Researcher: We have an antibody Fv against an EthD domain-containing protein from Actinomycetota. How does the starting design sit on it?

Target: MPKGVMVIQTSPSDPSREDEFNEWYSNTHLPEVCEVPGIVAARRYRVLDDTDPARHSYLAIYELEADDLTATLKELRARTASGQIGLSDTLRLDPPPSIAIYELLE

Starting design: VH: QVQLKESGPGLVAPSQSLSITCTVSGFKMFSSAWHWVRQPPGKGLEWLGVIIGYGITYYNSALMSRVSISKDNSKSQVFLKMKSLQTDDTAMYYCARGVLFITADFTIIDYWGQGTSVTVSS VL: QAVVTQESALTTSPGETVTLTCRSSTGAVTEGQEVNWVQEKPDHLFTGLIGGYGDRVPGVPARFSGSLIGDKAALTITGAQTEDEAIYFCALLYDNQYVFGGGTKLTVL

Here is the predicted structure of the unmutated complex.
Amino acid sequence: MPKGVMVIQTSPSDPSREDEFNEWYSNTHLPEVCEVPGIVAARRYRVLDDTDPARHSYLAIYELEADDLTATLKELRARTASGQIGLSDTLRLDPPPSIAIYELLE
Amino acid sequence: QVQLKESGPGLVAPSQSLSITCTVSGFKMFSSAWHWVRQPPGKGLEWLGVIIGYGITYYNSALMSRVSISKDNSKSQVFLKMKSLQTDDTAMYYCARGVLFITADFTIIDYWGQGTSVTVSS
Amino acid sequence: QAVVTQESALTTSPGETVTLTCRSSTGAVTEGQEVNWVQEKPDHLFTGLIGGYGDRVPGVPARFSGSLIGDKAALTITGAQTEDEAIYFCALLYDNQYVFGGGTKLTVL
């Protein structure tokens, strides 16, 4: 069964809303994303080295496990389109969050 | 239940400004992208611009000096303003909803309003 | 500014497969280029069909699919229905700006 990770880097829209951002991401967004079949787990991380102002403050790593990883990602996009997976106004959009997807070796 | 409804002036004199309001129901305003598109009589569609987030806008570069898009999330309203109208600005004007992804992409344009007719004539 | 070109008209029959294309003046349409397909029915009834990278809008029949064919974007209707008679627009995204094609009128006879 194909395995991989989806790596997403984000920042709060305003430093004063950082706690609200983390509450939403951890307790609402992460569970909603993990309900997608093939997204089996997730962990969140805070930047340790904050000397680069261009770096996002937070990282989410989603573990992917499905027979067709492309179908998993299409379902994620469909749930976003339908509103099942929403966004918070605590999310910074400029600069935009980043996404990277990797398949497991071996 | 999703609805997008445009409300505009109908008739505008040349050189005057246009203001159109799109009233939205059935969507969270922040989680969507809000597009404006027009269709001149007997012609195809022309994308005017989009607004996302707290007010991040992107415009058709050919029109950007004349077009302004804003919104009021609390009233579920999106606004189009255009200045210096001429007769070739006569068109149906539509608001449309796009999906906003966590990456700030606004790619899927899925729901359209019924449009409002604007005629520019003296 | 980029120009997006579509067939002006196509004719098909119920049950047949028909493919509409969308060409960019700036070069090949690649997998990294966002494409939207929109249907217009009488009286200015616009409905999104396909967006992004071939993502079908929820509720759109499965007979509609978006893809790349050669260096163009394509909308394929597998098993066309009489109610599919409409005008179809594609839109390509260039540097956060959408450019629409001229539209293809599909007749189903």

Modeller: Mostly through CDR-H3, numbering each chain sequentially. Heavy-chain V99 and F101 lie against the target helix carrying R77, T80 and A81, while heavy-chain I102 reaches into a largely hydrophobic patch around target I8, L87 and L91. Heavy-chain F30, I56 and A104 gather around L93 in a target loop, and light-chain D55 forms a salt bridge with target R77. The structures and every verdict come from computer prediction, without any lab measurement.

Researcher: I'm tempted to drop heavy-chain F101T, in CDR-H3, from the panel. Would that mean missing a better binder?

Modeller: No, drop it; predicted binding declines. The phenylalanine ring rests against target R77 and T80, whereas threonine only grazes T80 and L87. A short, polar side chain probably cannot replace the broad surface that the ring lays along this helix. The starting design remains the parent, our best so far and the base for the next round.

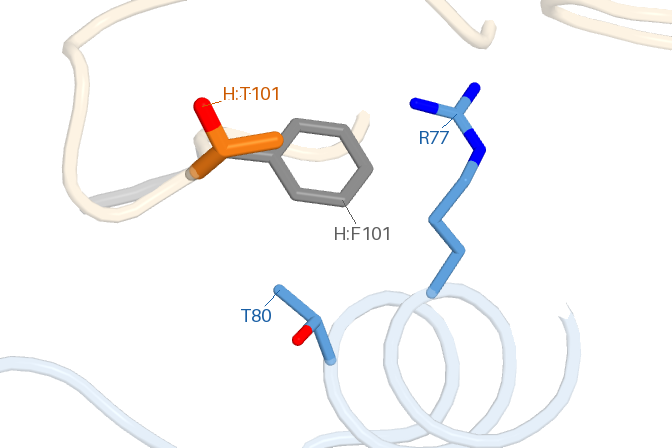
Heavy-chain F101T beside target R77 and T80, with the old side chain gray, the new one orange and target residues blue. Each close-up shows one of several predicted models, with close polar atoms joined by dashes; only those that persist from model to model count as bonds in the text.

Researcher: Gain, loss or no change from heavy-chain I56Q, in CDR-H2?

Modeller: A predicted loss, so the parent stays. Isoleucine sits against target L93, a pairing of two greasy side chains. Glutamine merely brushes L93 and D94, and its polar amide seems a poor partner for the leucine.

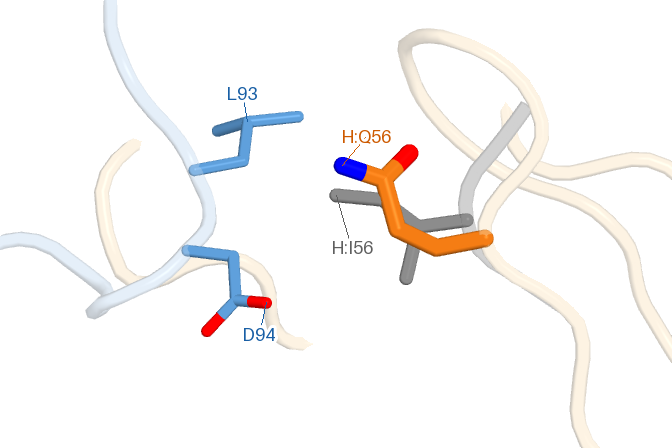
Heavy-chain I56Q with target L93 and D94.

Researcher: Should I prioritize heavy-chain T103K, in CDR-H3, when choosing which binders to make?

Modeller: No, deprioritize it; predicted binding falls sharply. Threonine nestles against I99 on a target strand. With lysine, the complex cannot be modelled reliably, so I can't describe its contacts. A long, positively charged side chain may be hard to fit beside that isoleucine.

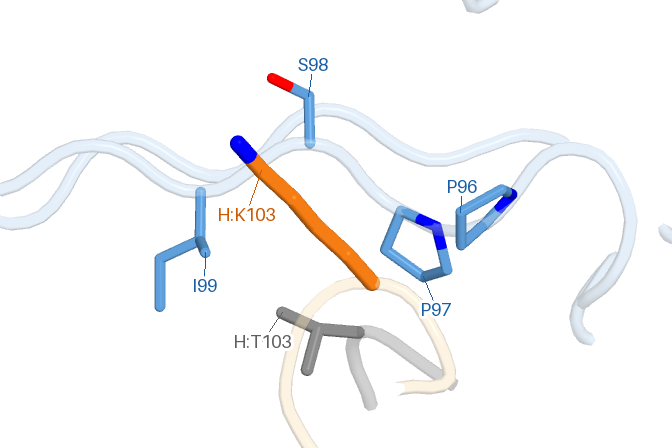
Heavy-chain T103K near target P96, P97, S98 and I99.

Researcher: For binding to the target, is the heavy-chain T103D variant an upgrade or a downgrade?

Modeller: A predicted upgrade, and it becomes the parent. Aspartate leans on target I99 just as threonine does, so the contacts don't explain the gain. Both are short, which suggests that a compact side chain suits this spot.

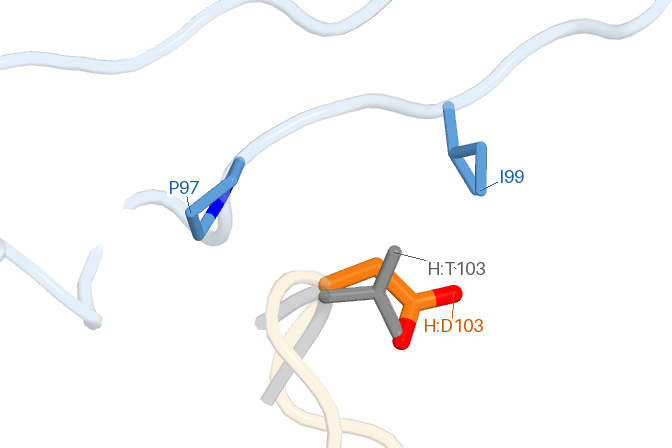
Heavy-chain T103D with target P97 and I99.

Researcher: The next round pairs heavy-chain I108M in CDR-H3 with light-chain Y98F in CDR-L3. Would I miss a better binder by dropping it?

Modeller: Yes, keep it; it is predicted to bind better, and both substitutions enter the parent. Heavy-chain 108 trades a glancing contact with target R77 for one with A81. Light-chain 98 has no consistent target contact with or without its hydroxyl. Elsewhere, heavy-chain D105 gains a salt bridge to target R77, and heavy-chain I102 shifts from target Y25 and H29 toward L91. The benefit may come from CDR-H3 settling differently, but neither substitution can be credited alone.

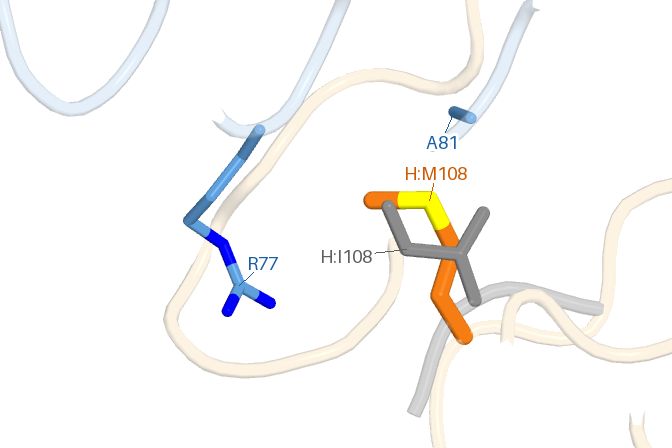
Heavy-chain I108M with target R77 and A81.

Researcher: Heavy-chain F101T comes up again on this parent. Gain, loss or no change?

Modeller: A large predicted loss. Once more, the ring's contact with target R77 and T80 gives way to a faint touch on T80 and L87. The heavy-chain D105 salt bridge also goes, as does a hydrogen bond from heavy-chain Y54 to the backbone of target L93. The ring may therefore help hold its neighbours in place, and the parent keeps it.

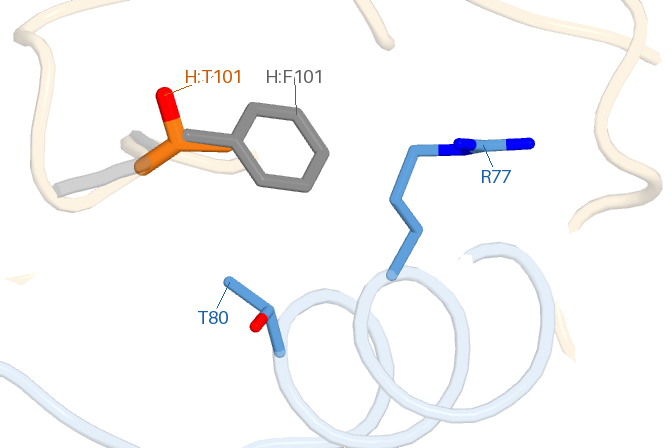
Heavy-chain F101T in this round, with target R77 and T80.

Researcher: Does light-chain E31T, in CDR-L1, deserve priority?

Modeller: No particular reason; predicted binding is essentially unchanged, and the parent stays. Neither glutamate nor threonine keeps in contact with the target, which probably explains why removing the charge matters little. Elsewhere, light-chain Y53 settles against target R77, while heavy-chain Y54 loses its hydrogen bond to the target L93 backbone.

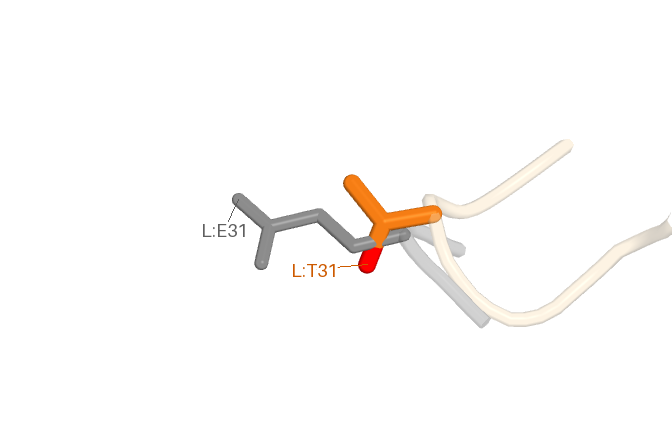
Light-chain E31T, with no target residue close enough to be drawn.

Researcher: Is heavy-chain D105G, in CDR-H3, an upgrade or a downgrade?

Modeller: A steep downgrade in the prediction, so the aspartate stays. Glycine gives up the salt bridge to target R77 and offers nothing in its place. Heavy-chain I102 regains target H29, but heavy-chain F30 loses target L87, and heavy-chain S31 and R97 lose hydrogen bonds to the target backbone at L87 and A81. Such scattered losses suggest that glycine's flexibility unsettles the loop, beyond removing a charge.

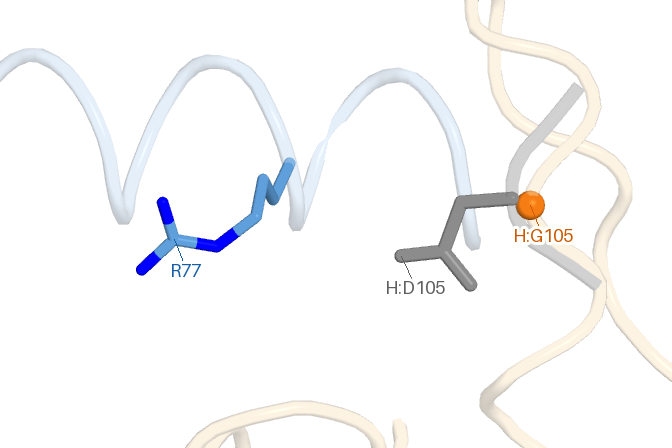
Heavy-chain D105G with target R77.

Researcher: If I leave light-chain G52F, in CDR-L2, off the panel, do I miss a better binder?

Modeller: Yes, keep it; modelled binding improves, making it the parent. Glycine scarcely reaches target R77, whereas phenylalanine lies against it. Arginine's long side chain and flat charged end make a good surface for an aromatic ring, which plausibly explains the gain. It comes despite the loss of the heavy-chain D105 salt bridge and the heavy-chain Y54 bond to the target L93 backbone, so neither looks indispensable.

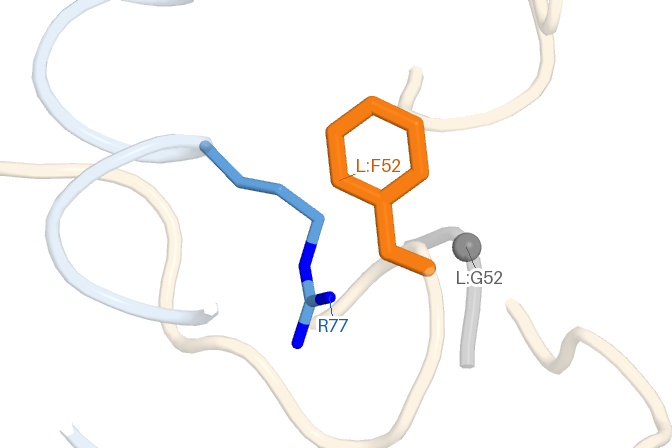
Light-chain G52F with target R77.

Researcher: Gain, loss or no change from heavy-chain I52M, in CDR-H2?

Modeller: A large predicted loss, so it isn't carried forward. In the parent, this isoleucine presses against target L93. The methionine variant yields no trustworthy placement on the target. Both residues are hydrophobic, so my guess is that isoleucine's compact, branched shape matters, and a longer, floppier chain cannot stand in for it.

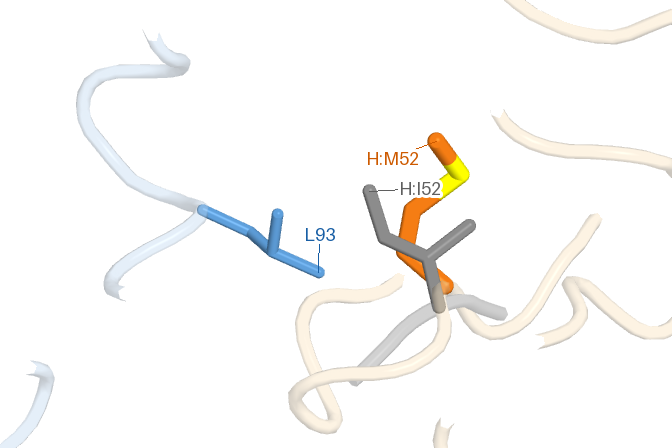
Heavy-chain I52M with target L93.

Researcher: Should I prioritize heavy-chain I56N?

Modeller: No, deprioritize it; predicted binding falls. Isoleucine now rests against both L93 and D94 of the target, and asparagine only skims them. Amides of different lengths have both fared worse here, which points to a need for nonpolar surface beside L93.

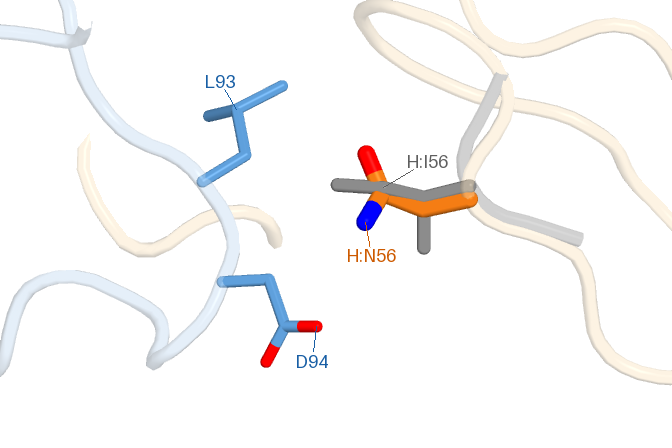
Heavy-chain I56N with target L93 and D94.

Researcher: Is light-chain Y53A, in CDR-L2, an upgrade or a downgrade?

Modeller: Neither; a sideways move in the prediction, so tyrosine stays. It only brushes target K74 and R77 in this parent, and alanine does likewise, while light-chain P58 picks up contact with target A78. With so little contact to lose, the ring apparently contributes little.

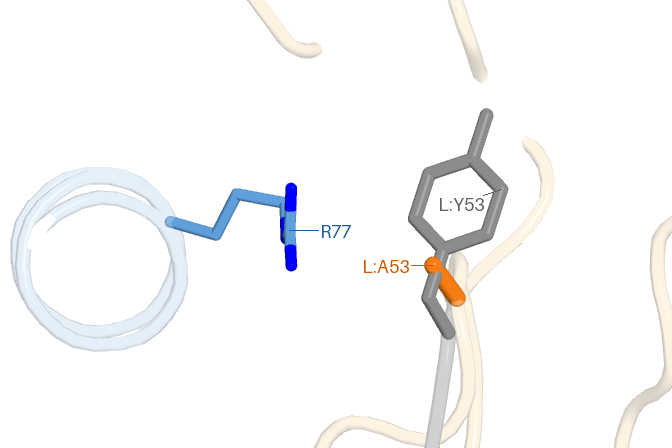
Light-chain Y53A with target R77.

Researcher: I'm tempted to drop the variant combining heavy-chain S31P in CDR-H1 with heavy-chain I102Q in CDR-H3. Would I be missing a better binder?

Modeller: No, it is predicted to bind about the same, and neither substitution is kept. Proline lacks serine's hydroxyl and loses the hydrogen bond to the target L87 backbone. Glutamine gives up isoleucine's hydrophobic contacts with target I8, L87 and L91, but meets target H29 and hydrogen-bonds to it. Other contacts shift both ways: light-chain D55 gains a salt bridge to target K74, for instance, while heavy-chain L100 leaves target L87. Gains and losses may cancel, but the effects of the two substitutions can't be separated.

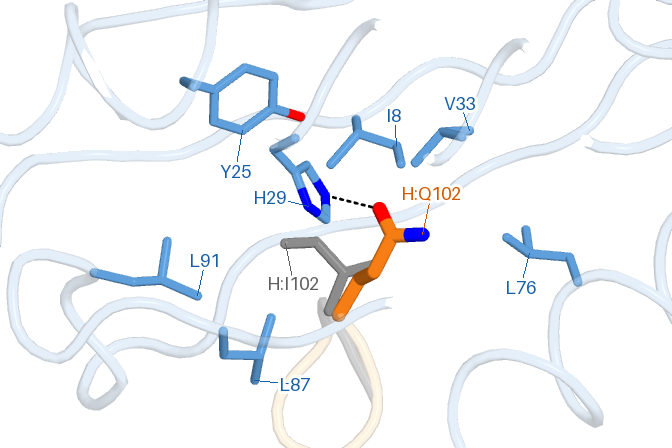
Heavy-chain I102Q among target I8, Y25, H29, L87 and L91.

Researcher: Gain, loss or no change from heavy-chain D103N?

Modeller: No real change is predicted, and aspartate stays. Asparagine has nearly the same shape and rests against target I99 in the same way. The negative charge therefore seems unnecessary, and a short polar side chain may be enough.

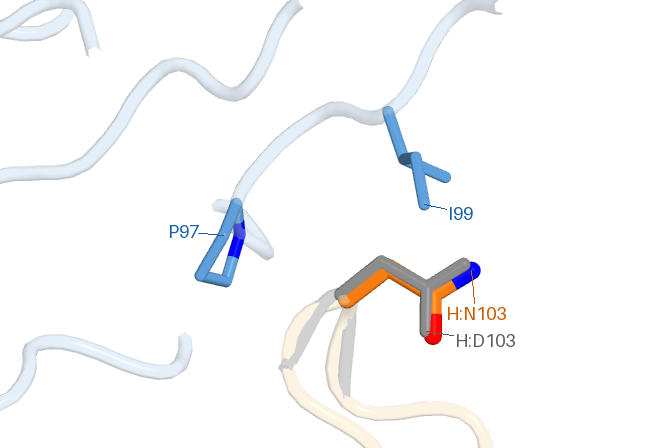
Heavy-chain D103N with target P97 and I99.

Researcher: Should light-chain F52W be high on my list to make?

Modeller: Yes, prioritize it; predicted binding rises, and it becomes the parent. Phenylalanine covers target R77, while tryptophan's larger ring system extends along the helix to T80 and A81. Heavy-chain Y54 gains a hydrogen bond to target R17, light-chain Y53 closes on target R77, and light-chain D55 forms a salt bridge with target K74. Heavy-chain R97, L100 and I102 lose contacts with target A81, L87 and L91, respectively. The progression from glycine to phenylalanine to tryptophan suggests that covering more of this helix pays.

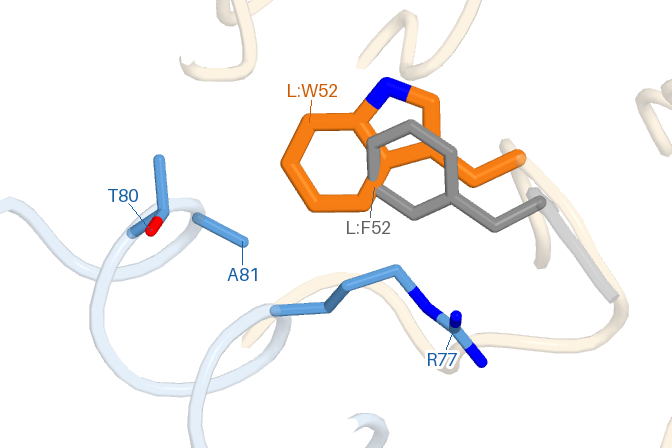
Light-chain F52W with target R77, T80 and A81.

Researcher: Which design is best overall?

Modeller: That last one, with heavy-chain T103D and I108M and light-chain G52W and Y98F. Its interface is modelled with confidence, and its predicted binding is far better than the starting design's.

Final design: VH: QVQLKESGPGLVAPSQSLSITCTVSGFKMFSSAWHWVRQPPGKGLEWLGVIIGYGITYYNSALMSRVSISKDNSKSQVFLKMKSLQTDDTAMYYCARGVLFIDADFTMIDYWGQGTSVTVSS VL: QAVVTQESALTTSPGETVTLTCRSSTGAVTEGQEVNWVQEKPDHLFTGLIGWYGDRVPGVPARFSGSLIGDKAALTITGAQTEDEAIYFCALLYDNQFVFGGGTKLTVL

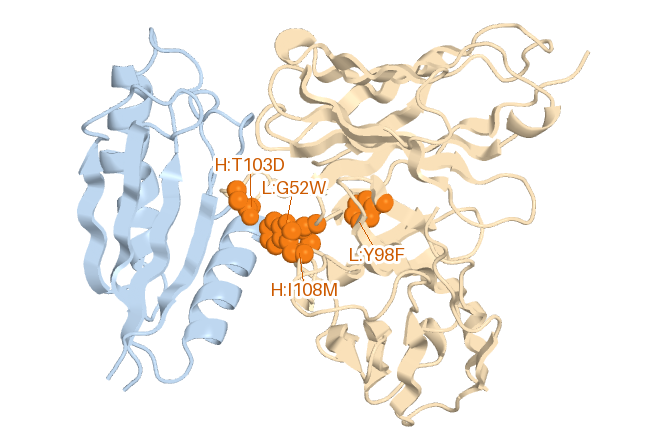
The final complex, with the target pale blue, the binder pale orange and side chains that differ from the start as orange spheres.

Researcher: So what does this target want from a binder?

Modeller: The predictions favor large aromatic side chains against the target helix at R77, T80 and A81: phenylalanine at heavy-chain 101 and tryptophan at light-chain 52, with light-chain D55 pairing with target K74 and R77 nearby. Around target L93, they favor branched hydrophobic residues, namely isoleucine at heavy-chain 52 and 56. Beside target I99, they favor a short polar residue at heavy-chain 103, either aspartate or asparagine. Heavy-chain 105 is best left as aspartate, though its salt bridge comes and goes. Light-chain 31 and 53 look more forgiving.

On the heavy chain, the predictions argue against shrinking F101 to threonine, putting an amide at 56, or using methionine at 52, lysine at 103 or glycine at 105.